Side-chain changes in a minibinder against an Acidobacteriota ester cyclase

The surface covered by this 64-residue helical minibinder combines a largely hydrophobic patch, built from loops and a short helical stretch, with the arginine-bearing tail of the target, an ester cyclase from an unclassified Acidobacteriota bacterium. The structures and every judgment about binding here come from computation, with nothing measured.

Target sequence: MTRAELQAVTDRLIEATNRHDPKALTALYAADATVDSPMFATLHGRAAIEDSFRNFFKIFPDVVITIEDVLIDPPGMAVTTRNTATQQGELFGLPPTQRHVEFVVTRIVTCADGLIASERRIYDFTGLLVQLGVLRARPAKPA

Starting binder: MSEFEKVLKALVKDPELREEFNEALSAFDDESIKNLTKMLTKIGFDSADAAVNFAQKLKEQLQQ

Co-folded model of the target and the binder:
């Protein structure tokens, strides 16, 4: 894939996420694609990937992502976005808290034949749990 | 990663465990890792080594 094609995948990913469209998002993935995330066991294939997007939008129906950086080295890329959302749905048994969250996600993505073949998401899941009130923040120790 | 789901589900279900877990997370002493590891083993981590690694990582992340 070219640099321009990888940029187009990124643009469609951002646009589909901000429309909260699980099918449009899933269409960006290869049939046997894998997704790794701090919160989930590895997802295999489009059915699992689509279910994860549907669930994500149920938990955070107002999510907005804003691109902060894109690094492209075909056939791969690193895409960093800032996510803002409100927990309005149940998350692993945690009732809706109505708390606002903000977290930065980097996606390490490898593409083949115009589609995402693998994606590894990197973000501070512990910090997310603090924002949701599950864990308490620790005071920073003096340097 | 499934370790995170185990912890979240356990803490949501058990308010006393959640409070104890958060107290251990807030502590600055080395004994807090042992306390967290004990709770993680009770939660159902596959090995003591997995529990220690998760506890250390979790405390490091909270110090940022």

Residues are the binder's unless marked as the target's. Each variant is compared with the reference, the best design up to that point, beginning with the starting binder.

Q61E alters a helix 4 glutamine that rests against target F125 and T126 and hydrogen-bonds to the latter. This variant should bind about as well as the reference, which stays in place. Glutamate keeps the hydrogen bond, perhaps explaining the tolerance, although it brings a negative charge near target D124.

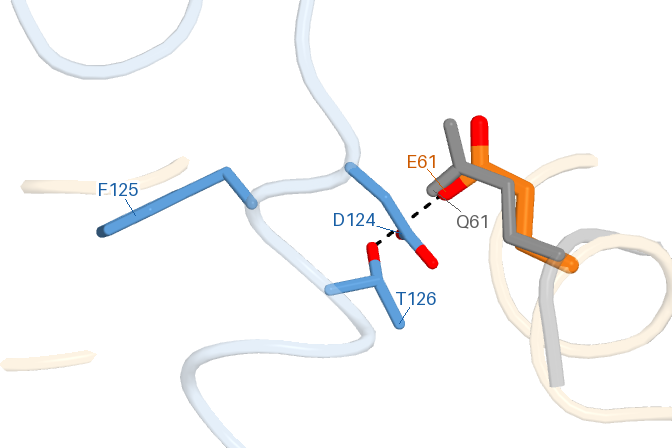
Q61E beside target D124, F125 and T126, with the old side chain gray, the new one orange and target residues blue. Each close-up shows one of several predicted models, with close polar atoms joined by dashes; the description keeps to bonds found in a majority of the models.

E23I+L58K replaces a helix 2 glutamate that grazes target R136 and a helix 4 leucine lying against target T126. Predicted binding deteriorates, and the binder cannot be placed reliably. Putting a charge in a packed position could be responsible, as could removing an acid near the arginine.

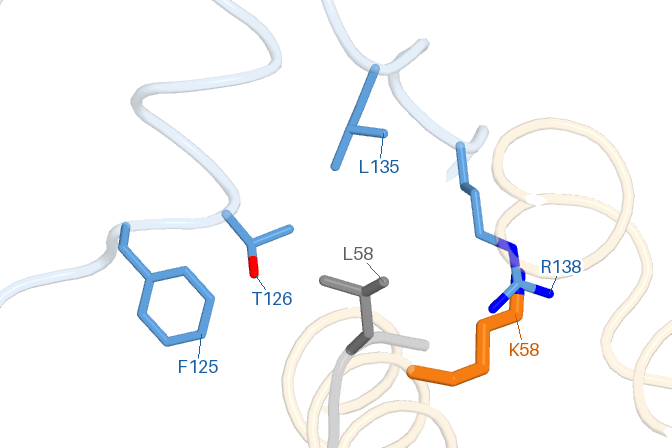
L58K, overlaid on the reference pose, with target F125, T126, L135 and R138.

L25I+L62A changes two leucines: L25 touches target L135 and bonds through its backbone to target R138, while L62 meets target T126 and R138. There is reason to expect binding that is neither stronger nor weaker, so neither is kept. Isoleucine preserves the contacts at 25, and A62 trades side-chain packing for a backbone hydrogen bond with target R138.

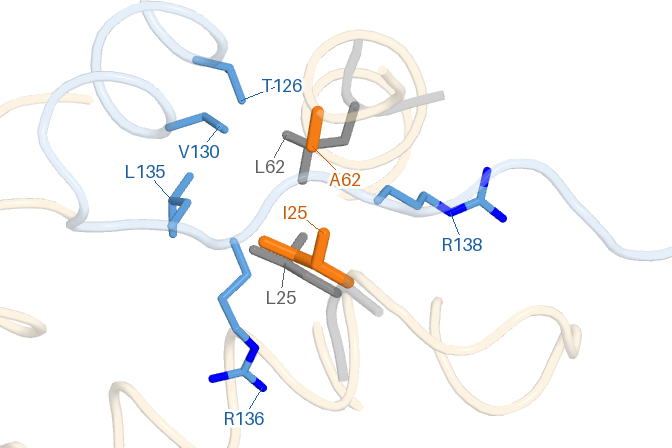
L25I and L62A among target T126, V130, L135, R136 and R138.

L11T swaps a helix 1 leucine that leans on target V134. It is expected to lower affinity, and no dependable complex emerges. Threonine is shorter, more polar and less suited to a helix, so it probably covers the valine poorly.

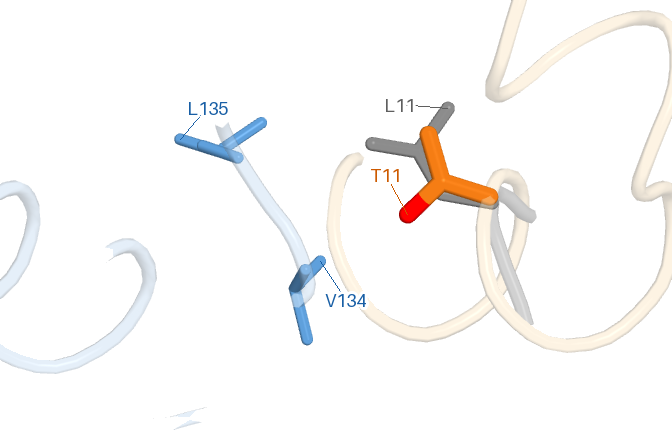
L11T next to target V134 and L135.

N22V+A27S removes a helix 2 asparagine that hydrogen-bonds to the backbone of target V134 and R136, and alters a loop alanine whose backbone bonds to target R138. The variant should bind far less tightly, and its placement is uncertain. Valine cannot make the amide's hydrogen bonds, which makes it the likelier culprit, though the pair does not isolate it.

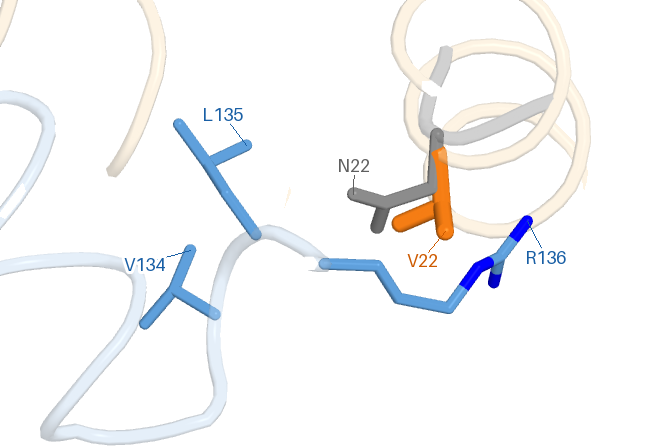
N22V, overlaid on the reference pose, with target V134, L135 and R136.

F28W enlarges a loop aromatic lying against target R138 and K141. Relative to the reference, predicted binding is essentially unchanged, and the mutation is dropped. Tryptophan spreads along the target's tail from R138 to P142, but contacts fade elsewhere, including L25 with target L135. Extra aromatic surface seems to buy little here.

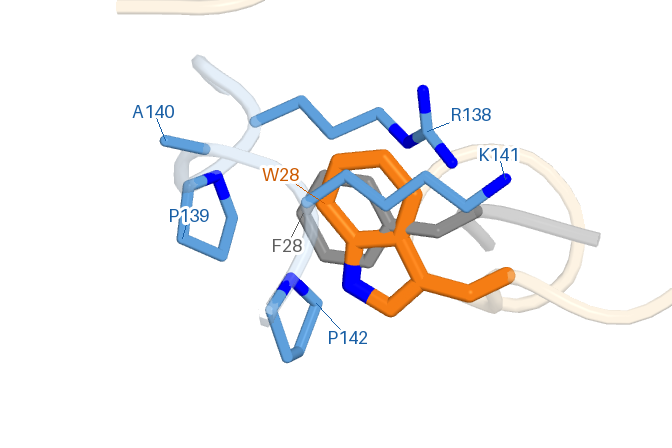
F28W along target R138, P139, A140, K141 and P142.

R18V takes out a helix 2 arginine that touches target V134 and hydrogen-bonds to the backbone of target G133 and V134. There is reason to expect weaker binding, with no trustworthy arrangement of the complex. Valine has neither the reach nor the donor groups to serve those carbonyls.

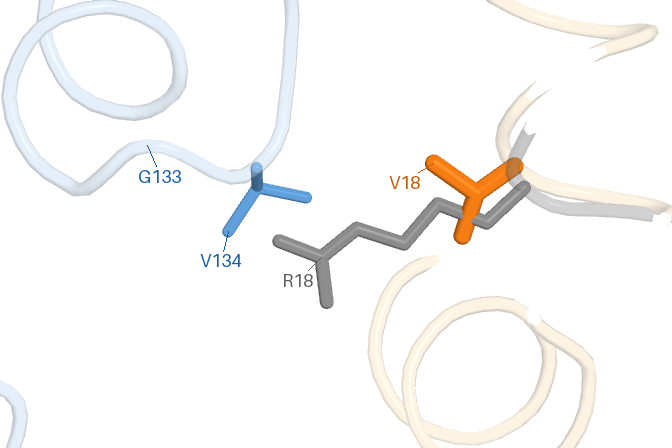
R18V opposite target G133 and V134.

N22A, on its own, trims the asparagine that bonds to the target's backbone and rests on target L135 and R136. It is expected to reduce affinity, and the binder's position is again unresolved. Since alanine suits a helix well, the cost probably lies in the missing amide and its contacts.

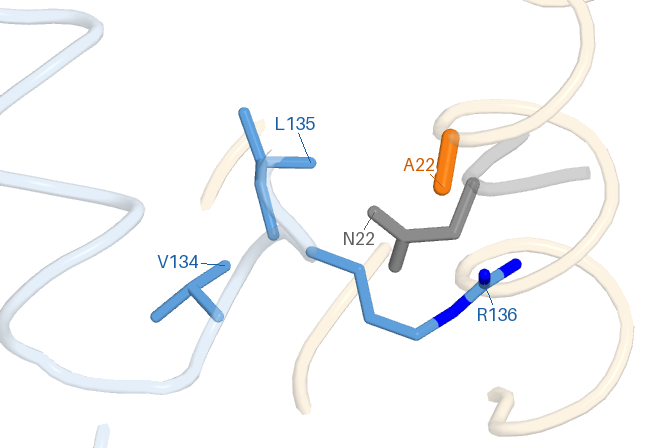
N22A facing target V134, L135 and R136.

E5K reverses the charge of a helix 1 glutamate that sits against target F92. The variant should bind about as tightly as the reference and is not retained. Lysine touches the same ring, suggesting that the sign of the charge matters little.

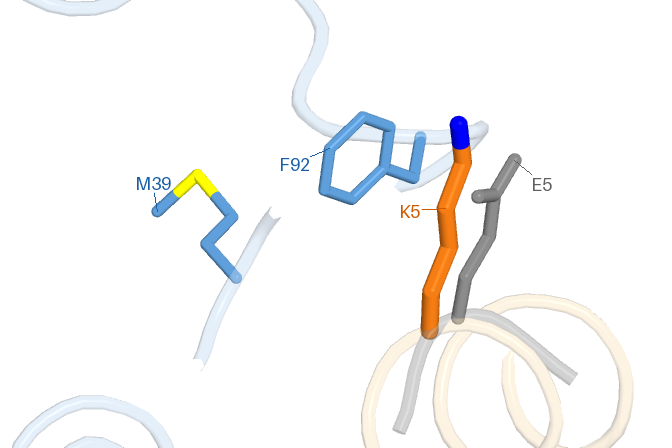
E5K near target M39 and F92.

E5Q gives that same neighbor of target F92 a neutral amide. Predicted binding improves, making this the new reference. Q5 keeps the ring contact and hydrogen-bonds to the backbone of target M39, while S2 engages target P38 and A41. Unlike glutamate, an amide can donate as well as accept, which plausibly suits this loop's exposed backbone.

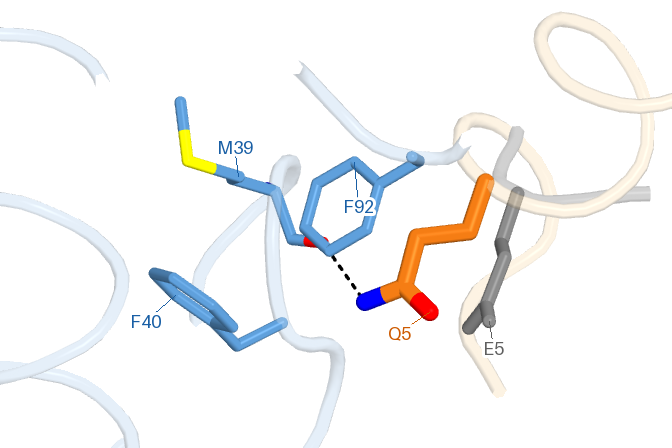
E5Q with target M39, F40 and F92.

R18I puts a larger hydrophobic residue than valine in place of the arginine bonded to target G133 and V134. There is reason to expect much weaker binding. Isoleucine only brushes target V134 and makes neither hydrogen bond. Both branched replacements point to a need for length or polarity, although some tolerated variants also lose these bonds, so they cannot be the whole explanation.

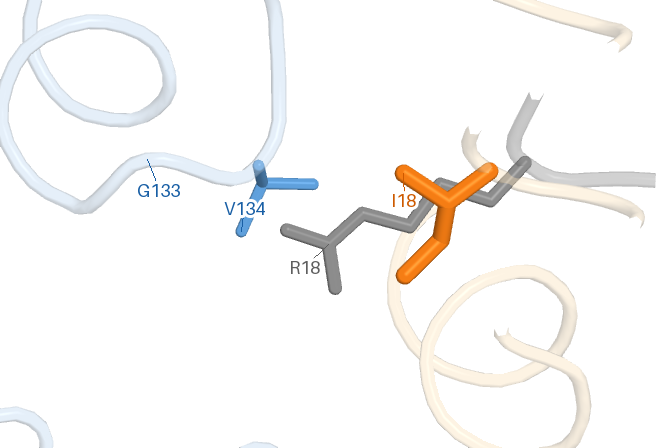
R18I beside target G133 and V134.

F28D+Q63E replaces the phenylalanine lying along the target's tail and a glutamine near the binder's end that just reaches target R138. The pair is expected to raise affinity, and both are carried forward. Each acid forms a salt bridge with target R138, while A27 loses its backbone bond to it. Charge pairing probably outweighs the lost ring, but the credit cannot be divided.

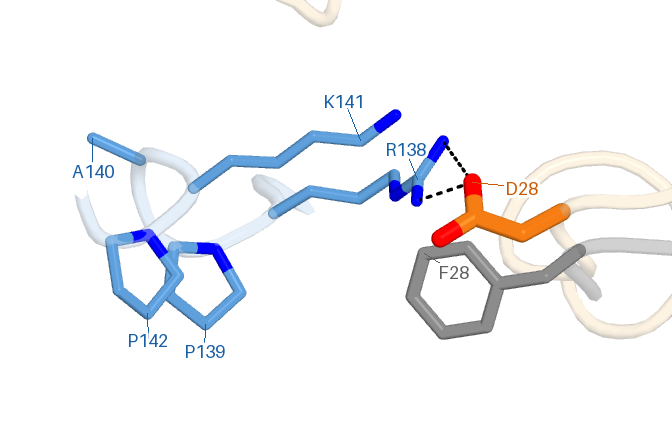
F28D by target R138, P139, A140, K141 and P142.

N22E+D28F turns the backbone-bonding asparagine into an acid and returns the partner of target R138 to phenylalanine. This variant should bind far less tightly, and no convincing complex is found. Glutamate cannot donate to a carbonyl and phenylalanine cannot form a salt bridge, so both may contribute.

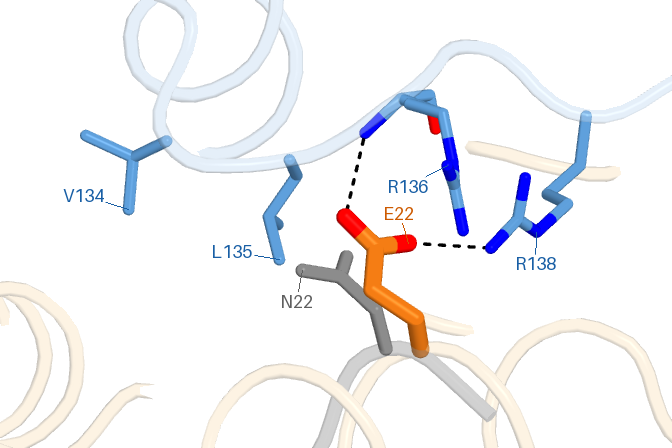
N22E near target V134, L135, R136 and R138.

S26A+L62A+E63K changes a serine at the fringe of target R138, the leucine against target T126 and R138, and an acid paired with that arginine. Predicted binding declines. The alanines make only glancing contact, and K63 finds no stable partner. L62A was tolerated earlier alongside L25I, so the charge reversal is the leading suspect.

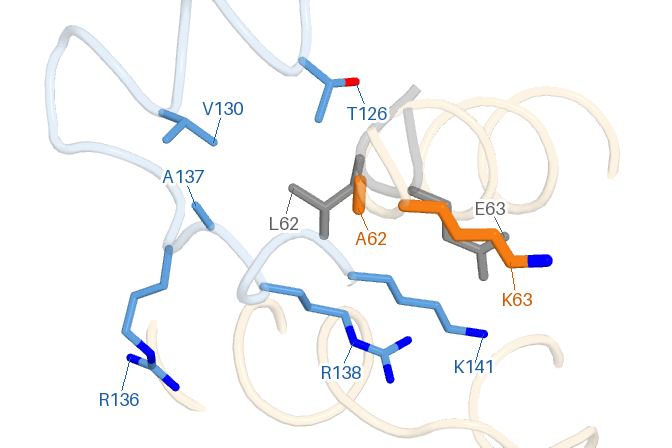
L62A and E63K with target T126, V130, R136, A137, R138 and K141.

L8H+L58R+Q61M replaces the helix 1 leucine nestled among target L91, F92, L94, L129 and V134, plus two residues facing target T126, of which Q61 hydrogen-bonds to it. There is reason to expect far weaker binding, and the modelled placement is unreliable. Polar groups enter two hydrophobic positions while a hydrogen-bonding side chain disappears, and any of these could be costly.

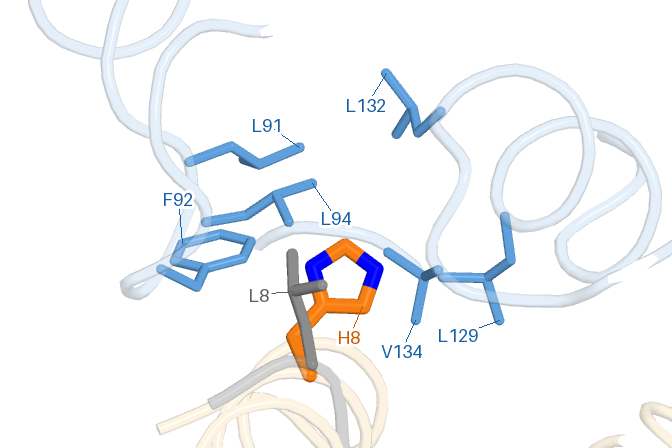
L8H amid target L91, F92, L94, L129, L132 and V134.

L8F puts an aromatic ring in the place of that same enclosed leucine. It is expected to increase affinity and becomes the reference. F8 retains target L91, F92 and L129 and reaches target M39 and F125 in place of L94 and V134. The ring likely fills the space better, and Q5 gains a bond to the backbone of target P38, although S2 loses its bonds to that loop.

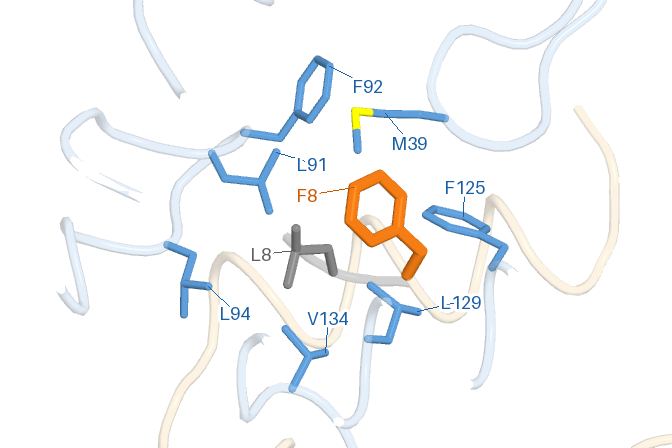
L8F among target M39, L91, F92, L94, F125, L129 and V134.

F4H+E23D+Q61E changes a helix 1 phenylalanine against target F125, T126 and L129, the glutamate skimming target R136, and the glutamine bonded to target T126. The variant should bind more tightly, and all three are kept. H4 stays against target F125 and hydrogen-bonds to target T126, D23 forms a salt bridge with target R136, and E61 preserves the existing bond. Q61E alone looked neutral earlier, so the new polar contacts are plausible causes, though neither is isolated.

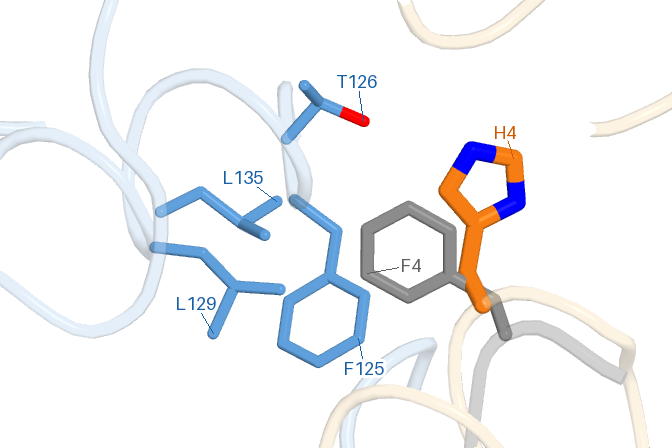
F4H with target F125, T126, L129 and L135.

Q5I replaces the glutamine that by now hydrogen-bonds to the backbone of target S37, P38 and F40. Relative to the reference, predicted binding falls sharply. Isoleucine touches target M39 and F125 but makes none of those bonds, and V12 loses its backbone bond with target L94. Hydrophobic contact apparently cannot stand in for the amide.

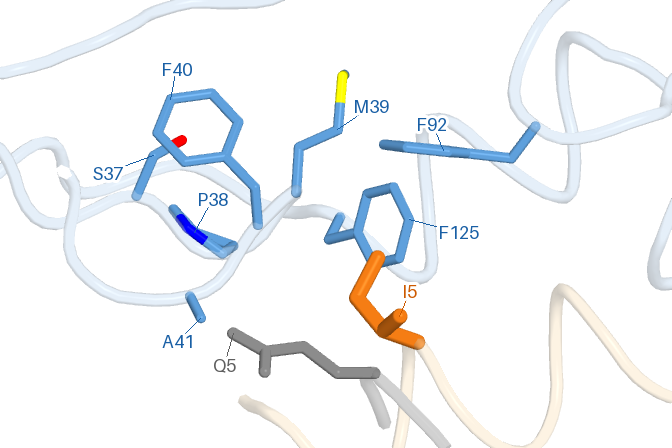
Q5I near target S37, P38, M39, F40, A41, F92 and F125.

The best design overall carries F4H+E5Q+L8F+E23D+F28D+Q61E+Q63E. It is predicted to bind far better than the starting binder, with a confidently modelled interface.

Final binder: MSEHQKVFKALVKDPELREEFNDALSADDDESIKNLTKMLTKIGFDSADAAVNFAQKLKEELEQ

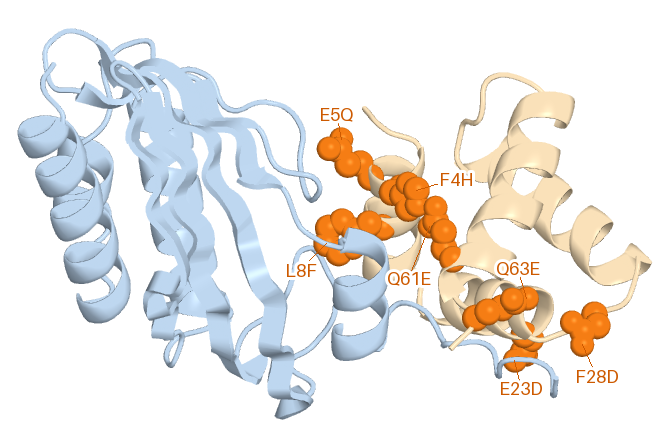
The whole final complex, with the target pale blue, the binder pale orange and side chains that differ from the start as orange spheres.

For this target, the predictions favor a hydrophobic center bordered by specific polar contacts. The center takes phenylalanine at binder position 8, among target M39, L91, F92, F125 and L129, and leucine at 11 against target V134. The target's exposed backbone is best met by amides, glutamine at 5 for the S37 to F40 loop and asparagine at 22 for V134 and R136. Arginine is worth keeping at 18, even though the final model shows it only touching target V134.

With support only from combined mutations, the predictions also favor acids at 23, 28 and 63 facing target R136 and R138, and hydrogen-bonding side chains at 4 and 61 for target T126. They disfavor branched hydrophobic residues at 5 and 18, threonine at 11, and loss of the amide at 22. Positive charges at 58 or 63 and histidine at 8 also look risky, though these too appear only in combinations.